The binder covers a largely hydrophobic, helical face of geranylgeranyl pyrophosphate synthase from Halobacteria, bordered by charged side chains and short loops. Structures and binding effects alike are computed, not measured, and may be mistaken.

The target sequence is MSATPLEQRRRRIDDRLEAVLTTVDPPALRDRLQRIVLAGGKRVRPLLTVCVADALDGDTETAVRYAAGIKLVHAASLVVDDIVDTAATRRGAPAAWVSFGPDGAVVASDGLIGEAFTLFAPTD

The starting minibinder, 94 residues long, is GDIDLKVRIFESLLNLLPGRFDLDDVFVIVIFRKDADPGAASITIEQDDDHIVVHIDTDDDSVTVTINLDPNEDSYLRVVVKRNGEVTETIYSI

Backbone model:
Amino acid sequence: MSATPLEQRRRRIDDRLEAVLTTVDPPALRDRLQRIVLAGGKRVRPLLTVCVADALDGDTETAVRYAAGIKLVHAASLVVDDIVDTAATRRGAPAAWVSFGPDGAVVASDGLIGEAFTLFAPTD
Amino acid sequence: GDIDLKVRIFESLLNLLPGRFDLDDVFVIVIFRKDADPGAASITIEQDDDHIVVHIDTDDDSVTVTINLDPNEDSYLRVVVKRNGEVTETIYSI
Repeated sequence: MSATPLEQRRRRIDDRLEAVLTTVDPPALRDRLQRIVLAGGKRVRPLLTVCVADALDGDTETAVRYAAGIKLVHAASLVVDDIVDTAATRRGAPAAWVSFGPDGAVVASDGLIGEAFTLFAPTD
Repeated sequence: GDIDLKVRIFESLLNLLPGRFDLDDVFVIVIFRKDADPGAASITIEQDDDHIVVHIDTDDDSVTVTINLDPNEDSYLRVVVKRNGEVTETIYSI
């Protein structure tokens, strides 16, 4: 079975997310960020970014980088939402603040934002 | 750098009252071809619980991307490009 063009775009976004998250230290923070970011999801906003860029003949590699950043920002916002709303679950799994404690979830959210900024920054 | 990459950040911003915001409306980043003028583009984003529609008009192109997540329908992402009098449509299952 060959991957559809949308599945190919989703995989590129996921590959970039995996690449950026594996660089996170310490390992305990890396593990938490990976659990938050790489658990399921349709990647709707990241895919929108790449599809719009392709339609406008924009640079696909840049679009994938920004799409990964969008995913990280969105994941961070959901962690904060669950704290503020005292939501115990998200998508059938424990919310980050339940799993890591509220302080741990805040640190994880800040880590996600920090990694997103590395993706948004201009590269040479 | 900036010459090779033309980017506009579009946010579906609510006027945030103190202590309230809708995090599902964070932002959309639009990447243009390097010879485009992003400041000349007209961009509209419409969003509700089940749909996201982004409409982009430039001097040369009209692009509409629709994401439909309506639970009573199959989910899809649709791209319609109007360019040089031609219309192309691509539909992806999500």

The binder lays its strands across target residues V44, L48, V52 and L56, with its second strand also reaching Y66 and I70. Each trial edits the best design so far, the parent. Edited residues are always the binder's, and the residues they touch are the target's.

Trial 1 combines I3Y, R8F and I31V. Only I31 has steady contacts, against A53, G58, T62, A63 and Y66. The modeled complex suggests much looser binding. No reliable pose emerges, so the blame could lie with either new aromatic, the shorter valine or their combination.

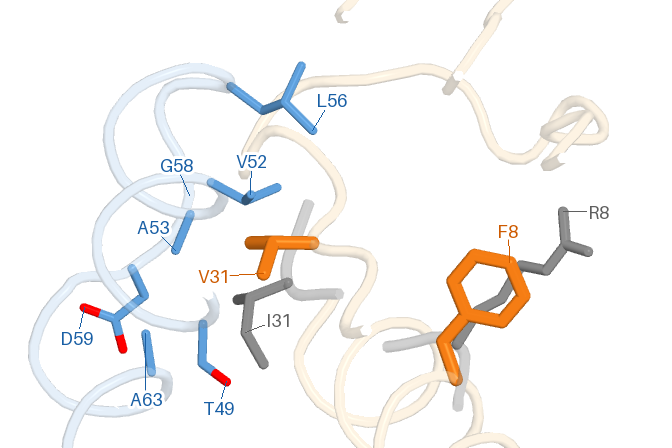
I31V and R8F near target A53, G58 and A63, with old side chains gray, new ones orange and target residues blue. Dashes in these pictures mark polar contacts in a single prediction; the text follows the consensus of the predictions, so the two can differ.

Trial 2 makes L23I, I56V and I94L. L23 rests on S77 and D81, I56 on V52 and L56, and I94 on L6. Evaluated together, the edits help predicted binding. I23 now meets L78 and forms a backbone hydrogen bond to R45, while V56 keeps only L56, and L94 grazes L6, R10 and L47. A better seated loop at 23 may explain the gain, though no edit is isolated. This becomes the parent.

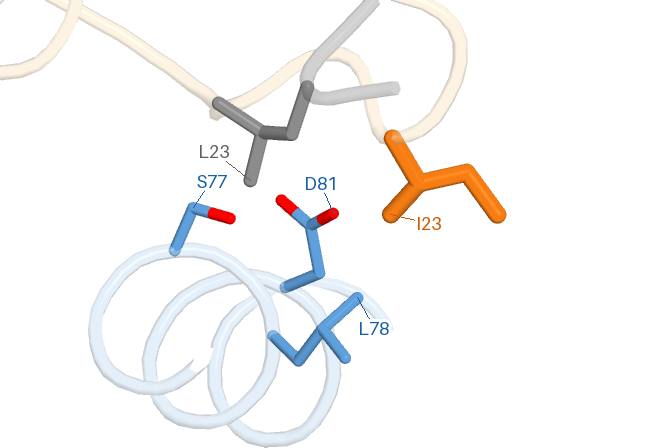
L23I with target S77, L78 and D81.

Trial 3 pairs F10L with Q47D. F10 lies against F117, and Q47 brushes R45. My guess is that binding is essentially unchanged. Neither replacement holds a contact, and binder L77 leaves target L47, so these peripheral contacts seem to matter little. The parent stays.

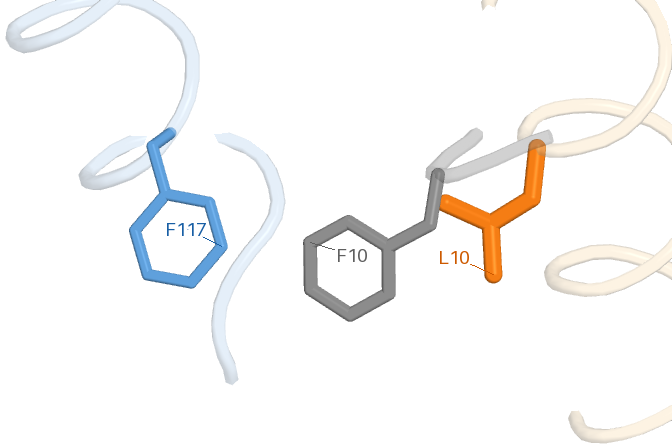
F10L beside target F117.

Trial 4 brings R20H, F21L, S75G and L94D. R20 forms a salt bridge with D85, F21 sits on S77, S75 skims K42, and L94 lightly touches L6, R10 and L47. Introduce these and predicted binding declines. Of the four, only G75 keeps its faint contact. The pose shifts, giving binder E89 a salt bridge to target R9 but pulling binder L77 and V81 off the target. The lost hydrophobic packing may outweigh that gain.

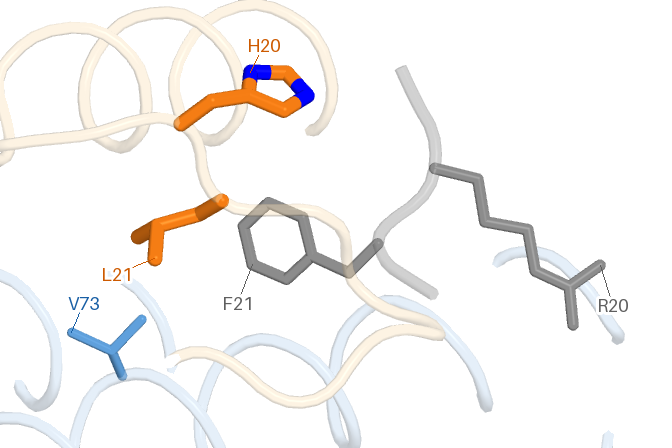
F21L and R20H near target V73, with the old binder laid onto the new pose.

Trial 5 tries V28W and V54M, where V28 grazes L48 and V54 presses on L48 and V52. The prediction is a regression from the parent. M54 keeps both partners, but W28 only brushes T49, the pose moves, and binder V81 loses target A55. Larger side chains probably fit poorly where the sheet lies close to the helix.

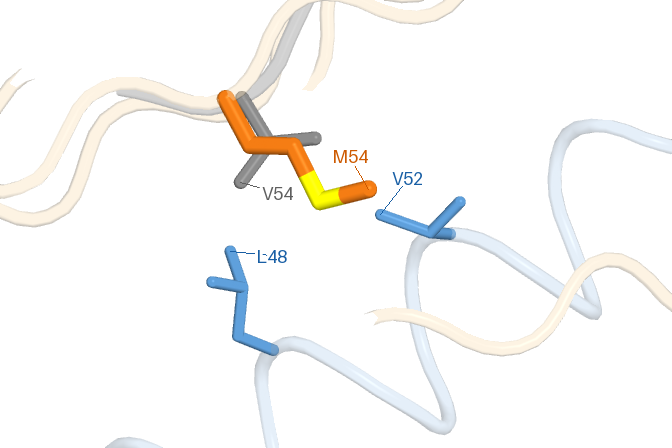
V54M against target L48 and V52.

Trial 6 makes F32V, I67V and L94Q. F32 covers L56, I67 covers V44 and L48, and L94 skims L6, R10 and L47. Our model suggests that recognition suffers badly. In a shifted pose, V32 meets G58 instead, V67 keeps only L48, and Q94 grazes E7 and R10. Binder V56 and V65 also lose target L56 and V52. Despite new contacts along the second strand, the hydrophobic center looks underfilled.

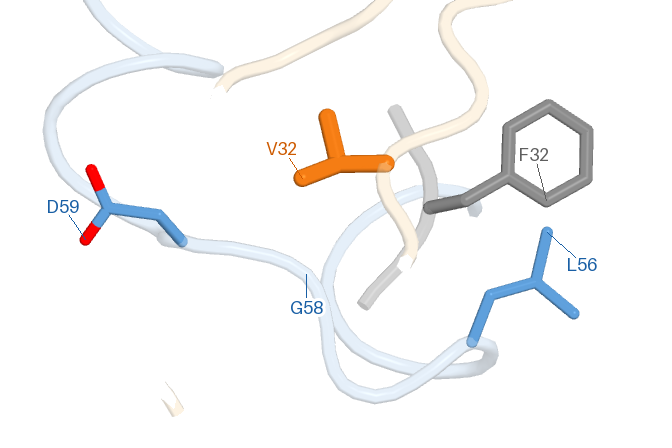
F32V with target L56, G58 and D59.

Trial 7 combines F21N, I31M, F32Y and R33Y. F21 touches S77; I31 nestles among A53, T62, A63 and Y66; F32 and R33 meet L56 and D57. The modeled complex points to looser binding. M31 only grazes V52 and L56, Y32 moves to G58, and N21 and Y33 hold nothing. Binder D25 gains a salt bridge to target R45, apparently too little to repay the disturbance at the strand's end.

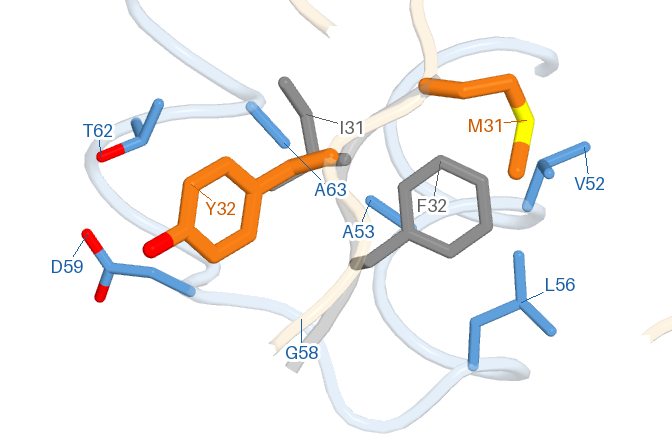
I31M and F32Y among target A53, L56, G58, T62 and A63.

Trial 8 pairs L13I with F27K, whose old side chains lie on F120 and V73 respectively. When evaluated, the pair hurts predicted binding severely. I13 moves onto V73, and K27 finds no steady partner. A charged lysine facing this nonpolar patch is the likelier culprit, though it is not tested alone.

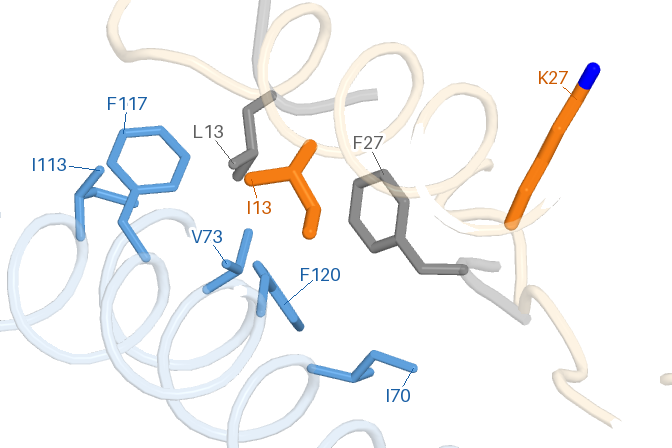
L13I and F27K near target I70, V73 and F120.

Trial 9 makes D2N, F21P and I29P. D2 brushes P122, F21 touches S77, and I29 fits against Y66, I70 and F120. I expect weaker binding. N2 and P21 lose contact, and P29 reaches T49 and Y66 but no longer I70 or F120. Proline is short and lacks a backbone NH, so it probably compromises both the packing and the strand.

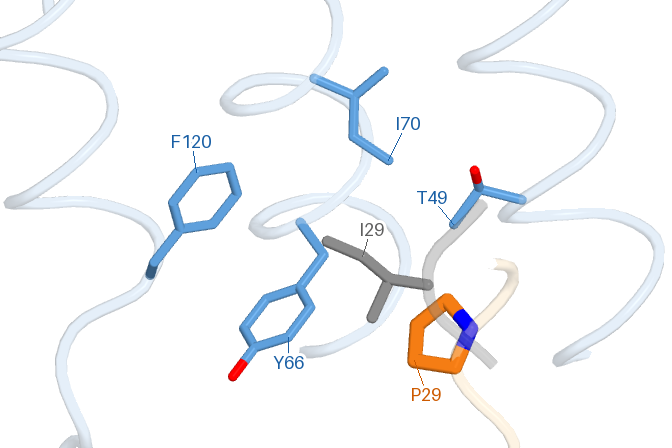
I29P with target T49, Y66, I70 and F120.

Trial 10 tries R20Y and V81F, replacing the salt bridge partner of D85 and a valine resting on A55. Put these in and the computed binding falls. Y20 holds no contact. F81 stays on A55, but binder R83 loses its hydrogen bond to that residue's backbone, perhaps displaced by the ring. Either polar loss could contribute.

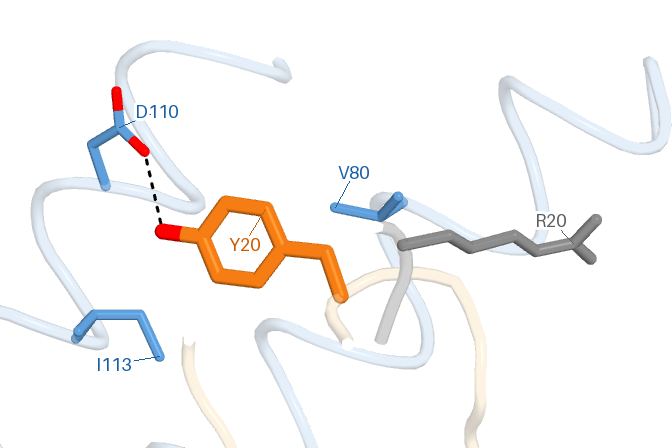
R20Y near target V80, D110 and I113, with the old binder laid onto the new pose.

Trial 11 combines D22H and I31D. D22 has no steady partner, while I31 sits among A53, T62, A63 and Y66. The result is a predicted step back from the parent. Neither new residue holds a contact, and binder V81 leaves target A55, although binder I23 and D24 pick up target S77 and R45. Aspartate is costly to strip of water, which likely keeps it out of the niche isoleucine fills.

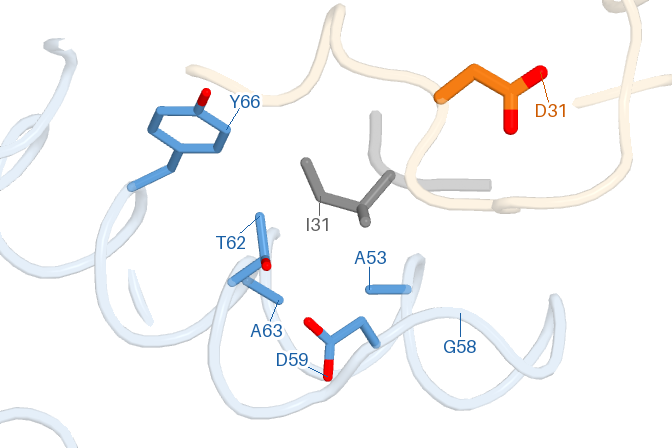
D31 replacing I31 near target A53, T62, A63 and Y66.

Trial 12 brings K6S, I52W, T58M and V63I. K6 lies on P122, I52 grazes V44 and L48, T58 grazes L56, and V63 sits on A55 and L56. Our model suggests greatly hindered recognition. With no dependable pose, there are no contacts to explain it, though three enlarged side chains facing one helix could crowd it.

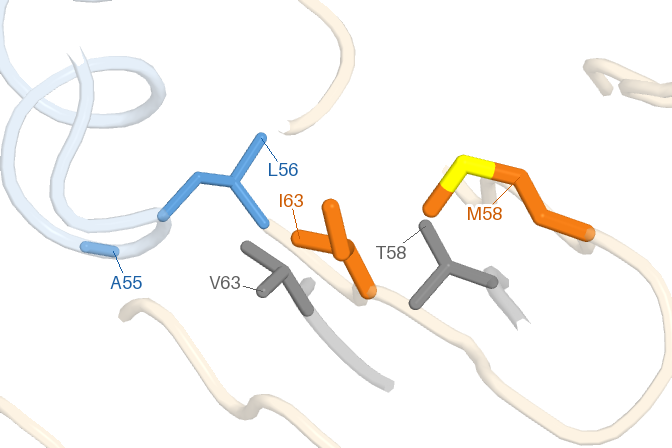
V63I and T58M beside target A55 and L56.

Trial 13 makes L13G, F21D, D25P and I31V. L13 touches F120, F21 touches S77, D25 brushes R45, and I31 occupies its niche by Y66. The modeled complex suggests tighter binding. G13 and D21 make no steady contact, P25 still brushes R45, and V31 trades A53 for G58 while keeping T62, A63 and Y66. Binder D24 gains hydrogen bonds to target H74 and, through backbone, R45, and binder I29 gains a backbone hydrogen bond to target T49. The loop and strand may be settling closer. I31V evidently can be accommodated, which casts suspicion on its companions in trial 1. All four edits carry forward.

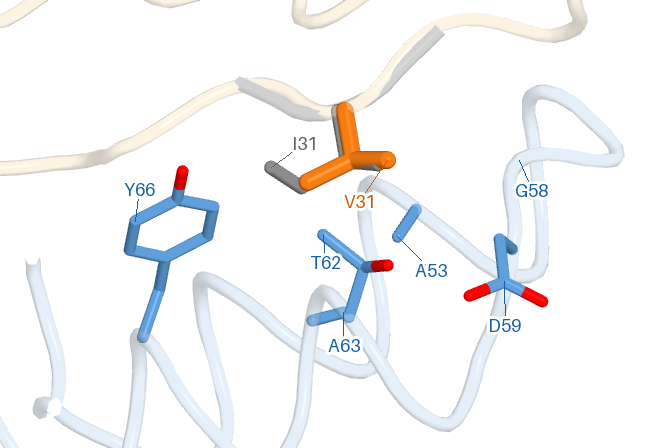
I31V with target A53, G58, T62, A63 and Y66.

Trial 14 combines R33E, Q47M and L94M. R33 lies against D57, Q47 skims R45, and L94 grazes L6, R10, K42 and L47. On evaluation, predicted binding is badly hurt. No pose is trustworthy, but repulsion between the new glutamate and target D57 is one plausible cause.

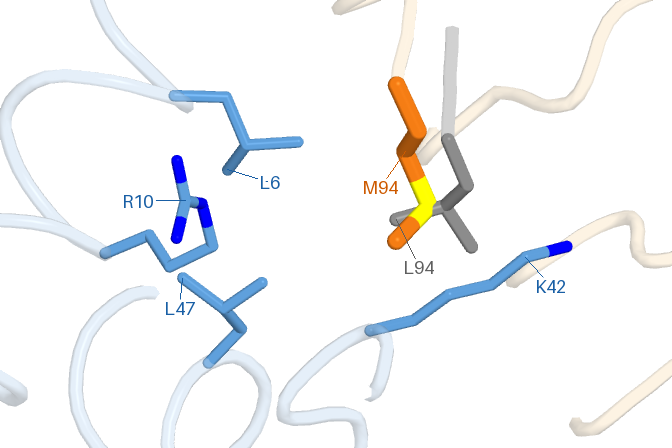
L94M near target L6, R10, K42 and L47.

Trial 15 pairs I29D with V54N. I29 bonds to T49 and contacts Y66, I70 and F120, while V54 covers L48 and V52. My guess is that binding weakens sharply. The complex has no convincing pose, as might follow from putting polar groups at two central hydrophobic sites. Both replacements also favor strands less.

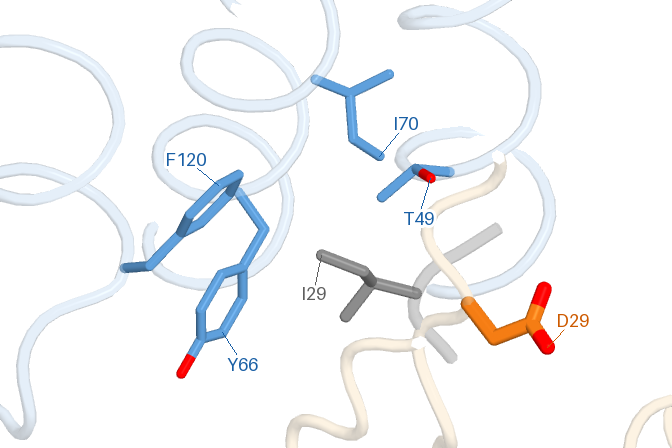
I29D with target T49, Y66, I70 and F120, the variant laid onto the earlier design's pose.

Trial 16 makes V7L, V26D, V31Y and I67V. V7 has no steady contact, V26 grazes R45 and L48, V31 fills the niche by Y66, and I67 covers V44 and L48. Introduce these and you get a predicted decline. The pose shifts: D26 meets H74, Y31 moves to L56, V67 keeps its partners, and L7 stays free. The hydrogen bonds to target H74 and T49 disappear, suggesting that the second strand has been unseated.

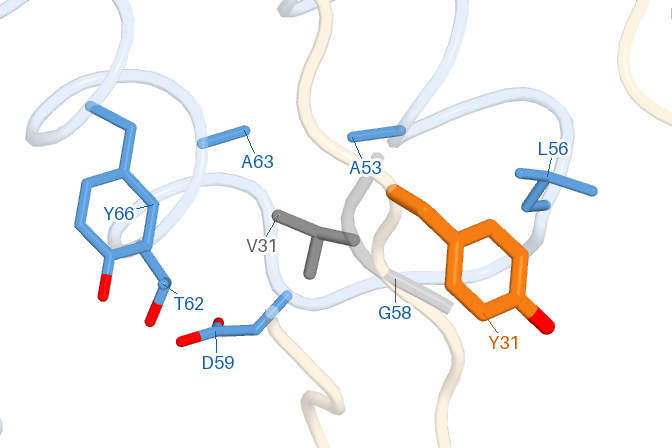
V31Y among target L56, G58, T62, A63 and Y66.

Trial 17 tries L5W and F27I. L5 rests on Y66, and F27 now only skims I70. The prediction is an improvement on the parent. W5 stays on Y66, and I27 makes firm contact with I70. The indole may offer tyrosine a broader surface, and branched isoleucine suits a strand, but their shares cannot be separated. Both edits are kept.

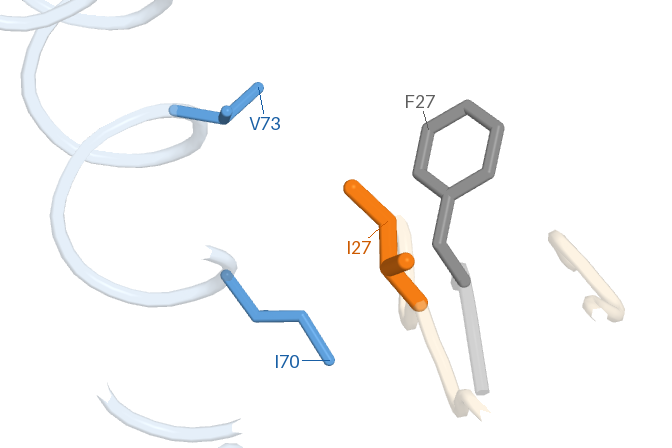
F27I beside target I70 and V73.

Trial 18 combines V31Y, V56W, T58M and V79M. V31 sits by Y66, V56 lies on L56, T58 brushes L56, and V79 grazes C51 and A55. Our model suggests much poorer recognition. Y31 contacts T49, A53, T62, A63 and Y66, W56 stays on L56, M79 meets C51, and M58 holds nothing. Yet binder I27 loses target I70, F32 loses target L56, and I29 loses its bond to target T49. The added bulk probably props the sheet away.

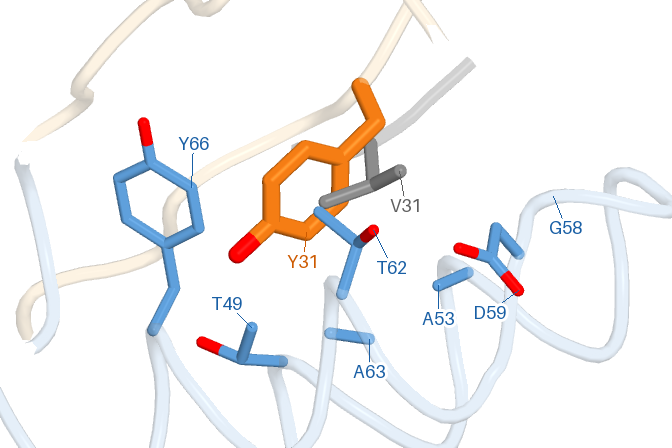
V31Y with target T49, A53, T62, A63 and Y66.

The best design comes from trial 17 and carries L5W, L13G, F21D, L23I, D25P, F27I, I31V, I56V and I94L. It has a confidently modeled interface and is predicted to bind far better than the start.

Its sequence is GDIDWKVRIFESGLNLLPGRDDIDPVIVIVVFRKDADPGAASITIEQDDDHIVVHVDTDDDSVTVTINLDPNEDSYLRVVVKRNGEVTETIYSL

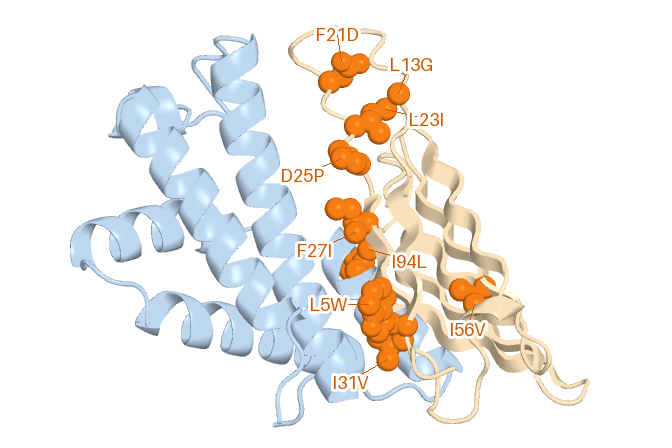
The final complex, target pale blue and binder pale orange, with side chains that differ from the start as orange spheres.

For this target, the predictions favor a closely fitting hydrophobic sheet. Binder positions 28, 30, 54, 56, 63, 65, 67 and 81 suit valine or isoleucine, covering the target helix from V44 to L56, with phenylalanine at 32 capping L56. Toward target Y66 and I70, they favor tryptophan at binder position 5, isoleucine at 27 and 29, and valine or isoleucine at 31. Polar contacts frame this core: binder D24 with target H74, the I29 backbone with target T49, R83 with target A55 and D57, and Y92 with target R9. Since edits always come in groups, the cautions are inferences: avoid charge at 27, 29 and 31, proline at 29, an acid at 33, polarity at 54, and extra bulk where the sheet already meets the helix.